Q: The target is an exonuclease domain-containing protein from Bilateria, possibly just one domain of it: MASASTSSIQRQKYDYFLVLDFEATCDNKSKLDQNEIIEFPVLKISGRTFECESIFHTYVTPTLNPQLTKFCTELTGITQSQVTNQPVLADVLQSFEEWLREENLLNPNVNFIFVTCGDWDLFTMLPSQCTHFNLQRAAYFDRWINIKKSFKRVTGKFANSGMMGMLNDLHIQHQGRHHSGIDDCKNIAAILKALAERGHVFEENRKK

The starting minibinder is: MLSPEEQERLKLILPFLQKMFEDGDIDADEARTRGRRILERYGADGFAAAVDQIEPDIDDDGDDPAAFQFLDLMRQLLR

In silico complex, binder last:
Amino acid sequence: MASASTSSIQRQKYDYFLVLDFEATCDNKSKLDQNEIIEFPVLKISGRTFECESIFHTYVTPTLNPQLTKFCTELTGITQSQVTNQPVLADVLQSFEEWLREENLLNPNVNFIFVTCGDWDLFTMLPSQCTHFNLQRAAYFDRWINIKKSFKRVTGKFANSGMMGMLNDLHIQHQGRHHSGIDDCKNIAAILKALAERGHVFEENRKK
Amino acid sequence: MLSPEEQERLKLILPFLQKMFEDGDIDADEARTRGRRILERYGADGFAAAVDQIEPDIDDDGDDPAAFQFLDLMRQLLR
């Protein structure tokens, strides 16, 4: 049926899904003292239509290793000038919470959950950054959907090769640049929508 | 014995390597090579402890086979 995918979307437990995919400093020689977040993109996705309604997107100035490695730039496409004179993580977390308030996501009558590709972003990366910089990590970062697990539940296949493998298996054309945080968020949002169109009802499935 | 600071760094480096492997950014040979460098830098006891901390969650959704493959590769380096 030509429109069956849209008519098959089930009522979701969440009013909104927040698709998040950090980019961080990296080195192919294992010499960095600590990886630091350098791109902080979040898409607000409607739990009814699975369309994007708002975007929070900023680059983050790294402070422990301010100079990006050549490897990092080649992988992510993020240049030194893009992270120079940008907010530091503490300021970005404050701005993000203000964005949540502006988007009415901190309203107790609104239920939202993060969506990530894998557990690394919210299980490993953000907690380590908050611990290292002595920052309070807000409780709303404690709940997420790992889209790779949802993909396996719907398709019976493991998400081999991560996002790119899921796009291929779902016959979704990749858009933008792989390893651009904002572009990866858009592709993850397309995967989220495709799973919903196959009748999936999302549940928190974060690594514990 | 690793310092608390060295232990913290290892807790970040190894999961990042796992992420790259699971995402297909590196293959098994590259993962093994980078894992060996980490092992040499931080020592066997610290490396083994860090590998144990990234054990897959045993929830009913199941873990990616690549996550188990990565752990096997890292444990082989300790032999």
């Amino acid at each position: 049926m030509a429109s069956a995918s849209t008519s098959s979307i089930q009522r979701q437990k969440y009013d909104y899904f927040l698709v998040l995919d950090f980019e961080a400093t990296c080195d192919n020689k294992s010499k960095l003292d600590q990886n630091e977040i350098i791109e902080f993109p979040v898409l607000k996705i409607s739990g009814r239509t699975f369309e994007c309604e708002s975007i929070f997107h900023t680059y983050v100035t790294p402070t422990l290793n301010p100079q990006l490695t050549k490897f990092c730039t080649e992988l992510t496409g993020i240049t030194q000038s893009q992270v120079t004179n940008q907010p530091v993580l503490a300021d970005v977390l404050q701005s993000f919470e203000e964005w949540l308030r502006e988007e009415n996501l901190l309203n107790p009558n609104v239920n939202f959950i993060f969506v990530t590709c894998g557990d690394w972003d919210l299980f490993t990366m953000l907690p380590s950054q908050c611990t290292h910089f002595n920052l309070q990590r807000a409780a709303y970062f404690d709940r997420w959907i790992n889209i790779k697990k949802s993909f396996k539940r719907v398709t019976g296949k493991f998400a081999n090769s991560g996002m790119m493998g899921m796009l291929n298996d779902l016959h979704i054309q990749h858009q933008g640049r792989h390893h651009s945080g904002i572009d990866d968020c858009k592709n993850i949002a397309a995967i989220l929508k495709a799973l919903a169109e196959r009748g999936h009802v999302f549940e928190e499935n974060r690594k514990k | 014995m690793l310092s608390p600071e060295e232990q913290e760094r290892l807790k970040l480096i190894l999961p990042f390597l796992q992420k790259m492997f699971e995402d297909g950014d590196i293959d098994a040979d590259e993962a093994r090579t980078r894992g060996r460098r980490i092992l040499e830098r931080y020592g066997a006891d610290g490396f083994a402890a860090a590998v144990d901390q990234i054990e897959p969650d045993i929830d009913d959704d199941g873990d990616d086979p690549a996550a188990f493959q990565f752990l096997d590769l890292m444990r082989q380096l300790l032999r």

A: All structures and outcomes here are computed predictions, with no experimental test behind them.

Q: The first round swaps R34→W + D61→I + A66→I on the binder. R34 in helix 2 rests on target N28, loop residue D61 forms a salt bridge with target R153, and A66 in helix 4 has no steady contact. Does this favour binding or disfavour it?

A: The prediction favours it, and this becomes the template, the best design so far. W34 spreads across target D27, N28 and F71, I61 lies against K152 and R153, and I66 grazes N160. Binder D59 and D60 now pair with those two positive residues. More buried surface with charge pairing preserved may explain the gain, though no single swap can take credit.

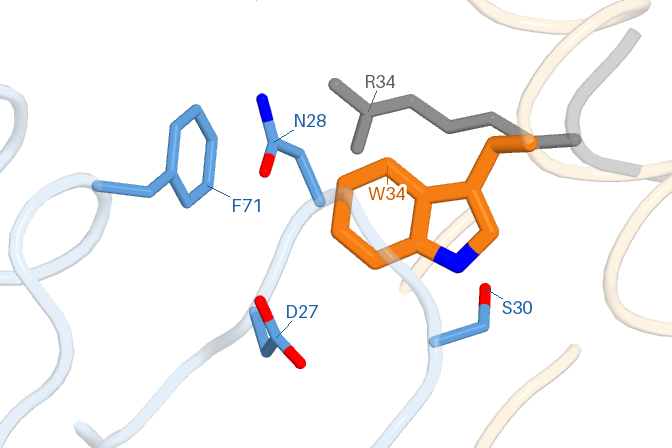
R34→W beside target D27, N28, S30 and F71, with the old side chain gray, the new one orange and target residues blue. Throughout, dashed lines are the polar contacts of just the one model drawn; a bond that most other predictions lack is treated as absent in the text.

Q: Next is R41→P + D64→S. R41 in helix 2 hydrogen-bonds to the target's S30 backbone and pairs with D33, while loop residue D64 leans on target F158. How would you characterise the outcome?

A: Predicted binding is severely impaired, and the binder cannot be placed reliably. Proline cannot make arginine's bonds and tends to break helices, so it is the likelier culprit, but D64→S may contribute.

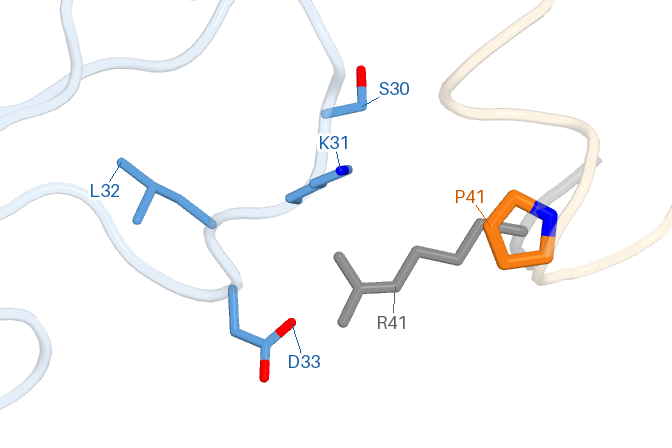
R41→P, laid onto the earlier pose, near target S30, K31, L32 and D33.

Q: I38 in helix 2 only brushes target S30. Is I38→R worth synthesizing for tighter binding?

A: Probably not, as predicted binding looks unchanged. R38 bonds to the target's K29 backbone, touches S30 and pairs with D33. However, binder M20 loses target F71 and W34 loses D27, so gains and losses may cancel. The template keeps I38.

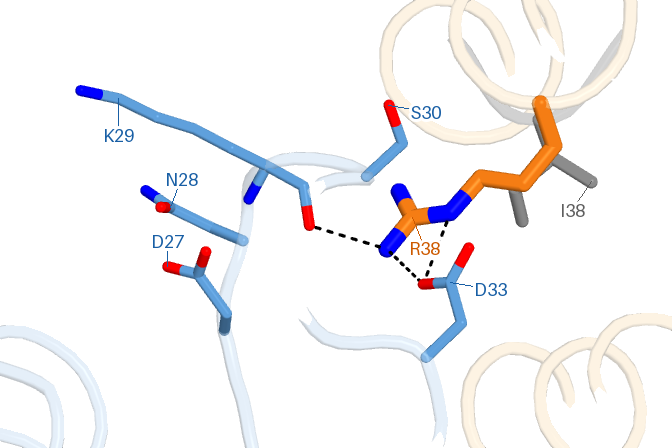
I38→R with target D27, N28, K29, S30 and D33.

Q: F16 in helix 1 sits against target C26, N35 and W120, and I61 against K152 and R153. My colleague thinks F16→L + I61→D binds more poorly than the template. Is that true?

A: The prediction agrees, by a wide margin. L16 reaches only W120, suggesting that leucine underfills the ring's space. D61 regains its salt bridge to target R153 and contacts K152, but binder D60 and G62 lose their bonds to those residues. Either swap could be responsible.

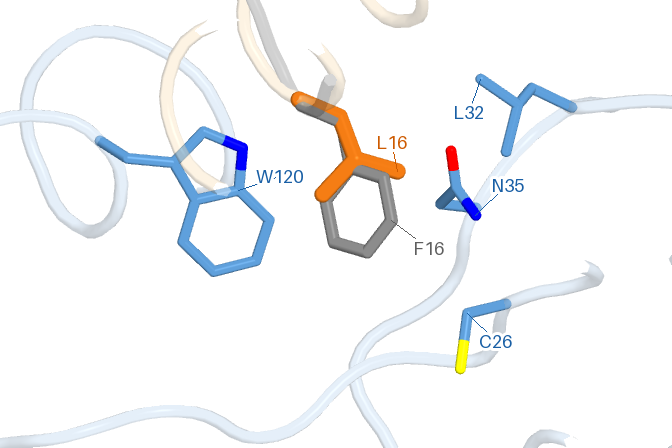
F16→L with target C26, L32, N35 and W120.

Q: L12 in helix 1 touches target S128, and I66 skims N160. Is L12→P + I66→D neutral for binding?

A: No, it is predicted to be highly detrimental, with no convincing bound arrangement. Proline probably distorts the helix carrying binder R9, F16 and K19, although the new charge at 66 could also matter.

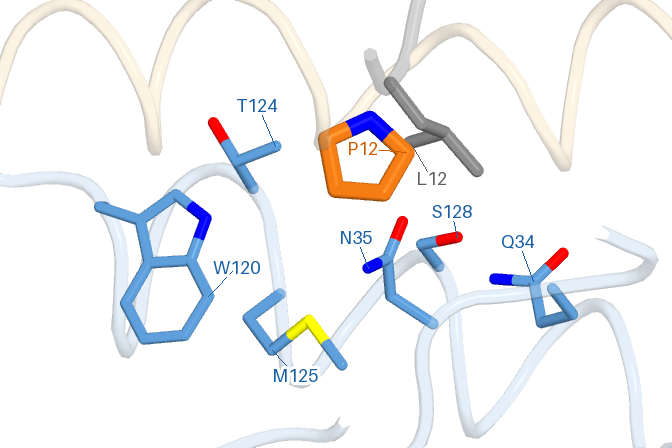
L12→P with target Q34, N35, W120, T124, M125 and S128.

Q: K19 in helix 1 lies along target W120. Is K19→V worse at binding than the template?

A: Yes, far worse in the prediction, which finds no dependable placement. Lysine's long chain can cover an aromatic face and bring a positive charge near it. Valine probably falls short, and it also suits helices less well.

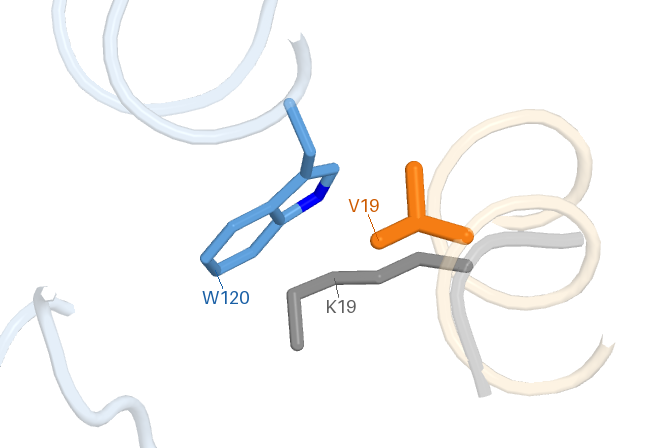
K19→V, laid onto the earlier pose, beside target W120.

Q: R37 in helix 2 hydrogen-bonds to the target's N28 backbone and rests on K29. Does R37→H favour binding or disfavour it?

A: It is predicted to favour it, and H37 joins the template. Histidine keeps the K29 contact without the hydrogen bond, while binder M20 moves from target F71 to L75. Removing a positive charge beside a lysine may help, though the contacts alone do not settle it.

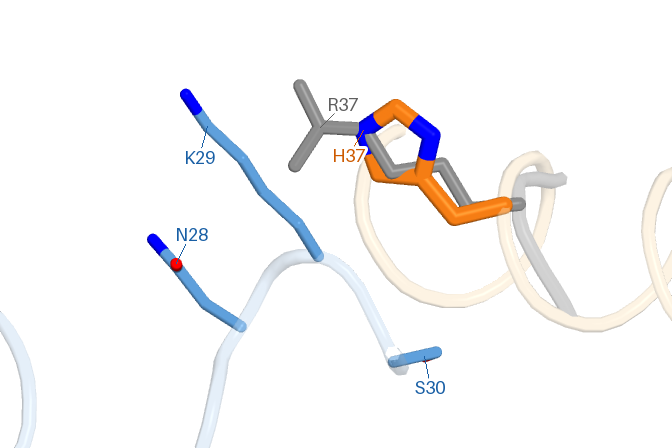
R37→H with target N28, K29 and S30.

Q: R9 in helix 1 lies against target D33 and forms a salt bridge with it. What is the outcome of R9→A?

A: Greatly impaired binding is predicted. A9 still touches D33 but cannot pair with it. The binder shifts, and its R41, D59 and D60 lose bonds to target S30, K152 and R153. The salt bridge seems to help position the whole binder.

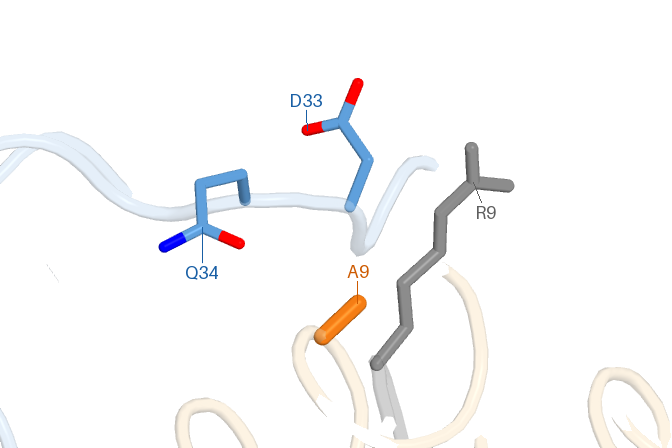
R9→A with target D33 and Q34.

Q: Loop residue D57 pairs with target K149, touches K207 and sits near the like-charged D119. A67 in helix 4 has no steady contact. Is D57→E + A67→G worth making for tighter binding?

A: Likely yes: predicted binding improves, and both swaps enter the template. E57 keeps the salt bridge and now also nestles against K149, though it remains near D119 and leaves K207. G67 has no steady contact. The longer acid may fit the lysine better, but the effects are not separated.

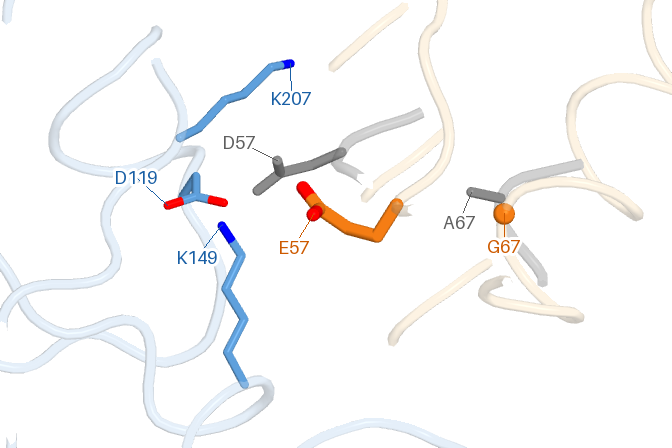
D57→E + A67→G, with target D119, K149 and K207.

Q: S3, near the binder's N-terminus, has no steady contact, and M20 in helix 1 meets target L75. My colleague expects S3→T + M20→L to weaken binding. Do you agree?

A: Yes, the predicted loss is large. T3 stays off the target, L20 hardly reaches L75, and binder D60 loses its salt bridge to R153. Branched leucine may lack methionine's flexible reach, though S3→T cannot be excluded.

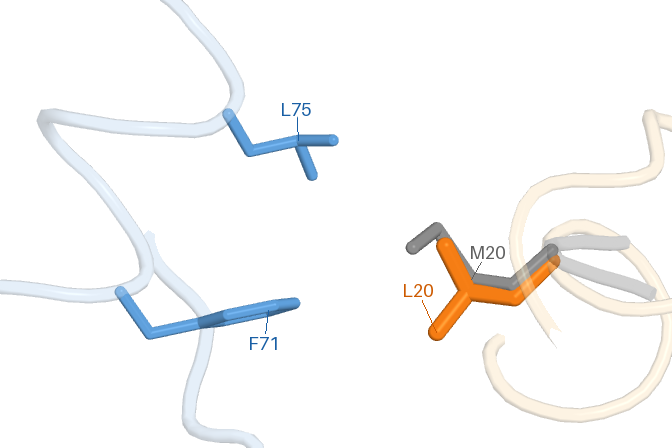
M20→L with target F71 and L75.

Q: Loop residue G62 makes a backbone hydrogen bond to target K152. Is G62→S a neutral change?

A: No, it is predicted to be detrimental. S62 only grazes target K152 and F158. The hydrogen bond disappears, as do the contacts of binder D59 and I61 with K152 and of D60 with R153. Glycine probably permits a loop shape that serine resists.

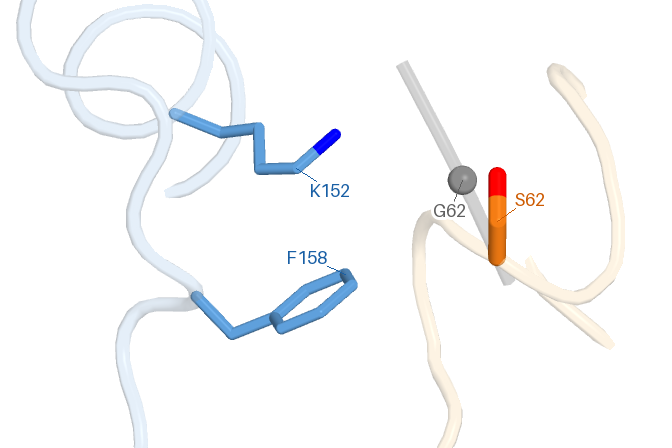
G62→S with target K152 and F158.

Q: R9→A comes up again, on the template that now has E57 and G67. R9 still pairs with target D33. Is the variant worse at binding?

A: Yes, it is predicted to be much worse, this time without any trustworthy placement. The intervening swaps do not appear to make up for the missing salt bridge.

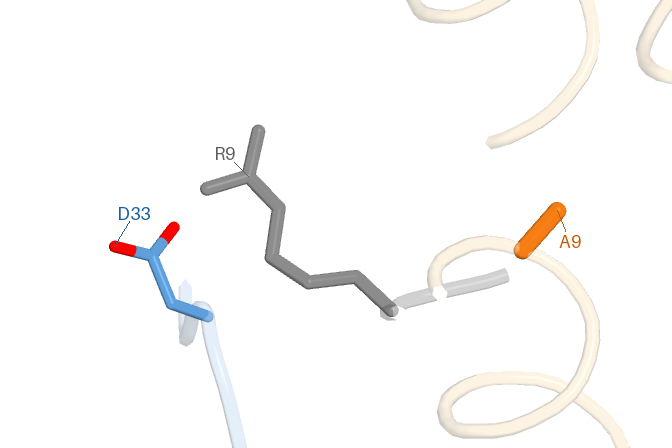
R9→A, laid onto the earlier pose, beside target D33.

Q: Loop residue D63 makes only glancing contact with target F158. Does D63→W favour binding or disfavour it?

A: The prediction strongly disfavours it, and the binder finds no clear position. So faint a contact does not explain this. Aspartate may help shape the loop, or tryptophan may be too bulky there.

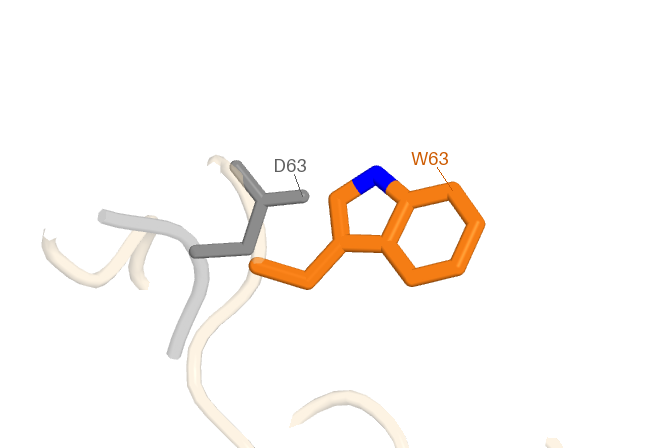
D63→W, laid onto the earlier pose, with no target residue close enough to draw.

Q: In the current template, F16 rests on target C26 and W120. How would you characterise F16→Y?

A: Predicted binding is essentially unchanged. Y16 keeps both contacts, although binder L12 loses target Q34. The ring seems to be what matters, with the hydroxyl merely tolerated. F16 stays.

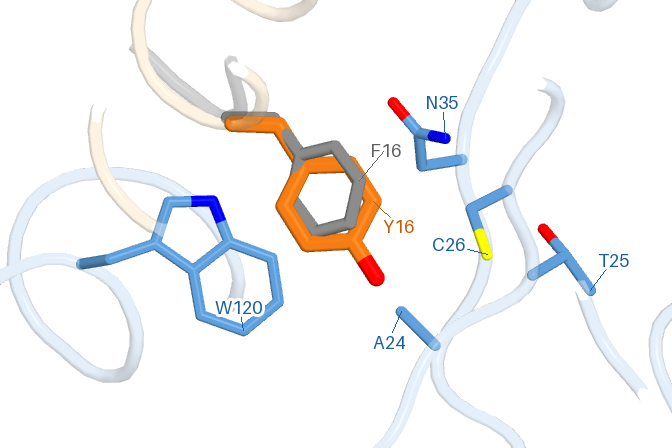
F16→Y with target A24, T25, C26, N35 and W120.

Q: Now R9→A + F16→Y + G62→S come together, at the residues that meet target D33, C26 and W120, and K152, respectively. Is this worth synthesizing for tighter binding?

A: No, it is expected to bind worse. Y16 keeps its partners and adds target N35, but A9 just brushes D33 and Q34, and S62 skims F158. Binder E57 and D59 lose their salt bridges. The single swaps point to A9 and S62 as causes, though the contacts do not explain why the drop is milder than with R9→A alone.

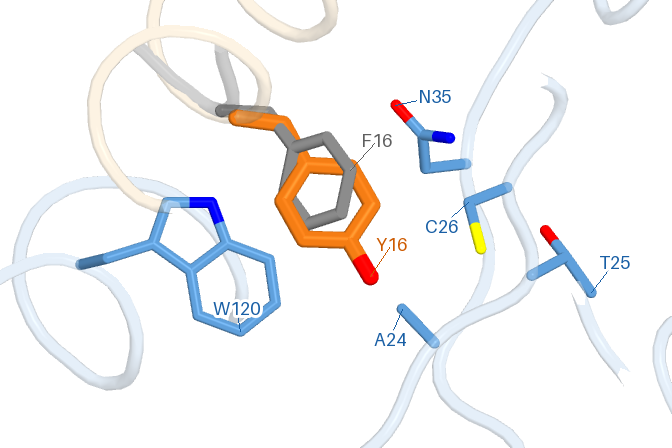
F16→Y in the triple variant, with target A24, T25, C26, N35 and W120.

Q: Neither E30 in helix 2 nor loop residue I58 steadily touches the target. My colleague thinks E30→R + I58→L binds more poorly. Is that so?

A: Yes, according to the prediction. Neither new residue makes steady contact, and binder F16 even gains target N35, so the contacts offer no explanation. The swaps may disturb the binder's own fold or charge balance.

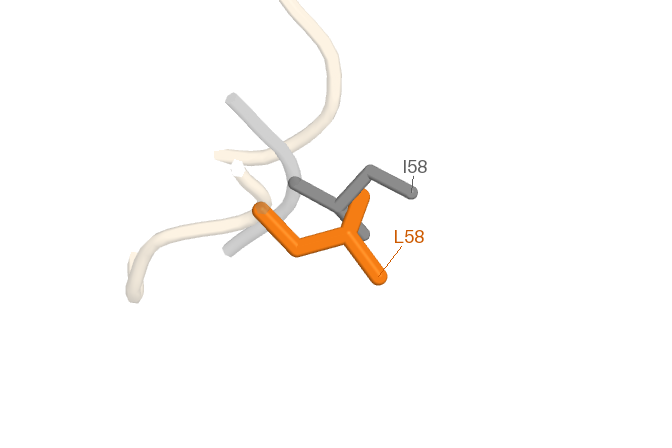
I58→L, with no target residue close enough to draw.

Q: Which design comes out best overall?

A: The template carrying R34→W + R37→H + D57→E + D61→I + A66→I + A67→G. It is predicted to bind far better than the start, with a confidently modelled interface: MLSPEEQERLKLILPFLQKMFEDGDIDADEARTWGRHILERYGADGFAAAVDQIEPEIDDIGDDPIGFQFLDLMRQLLR

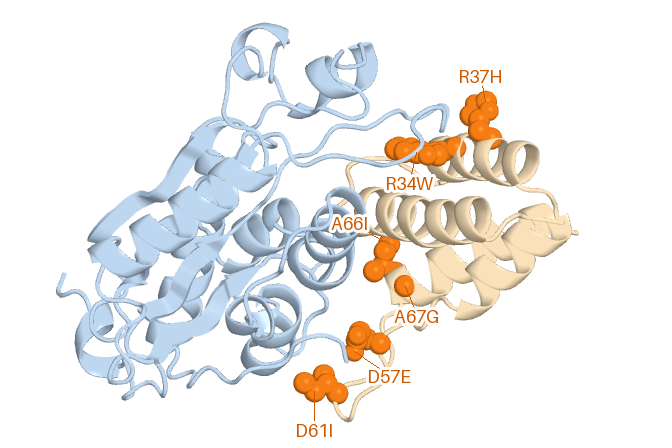
The final complex, with the target pale blue, the binder pale orange and side chains that differ from the start as orange spheres.

Q: What does this target want from a binder?

A: On helix 1, the predictions favour arginine at 9 for target D33, an aromatic ring at 16 for C26 and W120, and lysine at 19 along W120. Leucine at 12 and flexible methionine at 20 also seem worth keeping.

On helix 2, they favour a broad tryptophan at 34 over target N28 and F71, histidine at 37 beside K29, and arginine at 41 for S30 and D33. In the loop, acids at 57, 59 and 60 meet target K149, K152 and R153, supported by isoleucine at 61 and glycine at 62. Support for 12, 20, 34, 41, 57 and 61 comes from combined swaps, so it is less certain.

The predictions argue against proline in these helices, shortened side chains at 9 or 19, serine at 62 and tryptophan at 63. Extra contacts, as at 38, need not improve predicted binding, and swaps at positions that never steadily touch the target can still weaken it.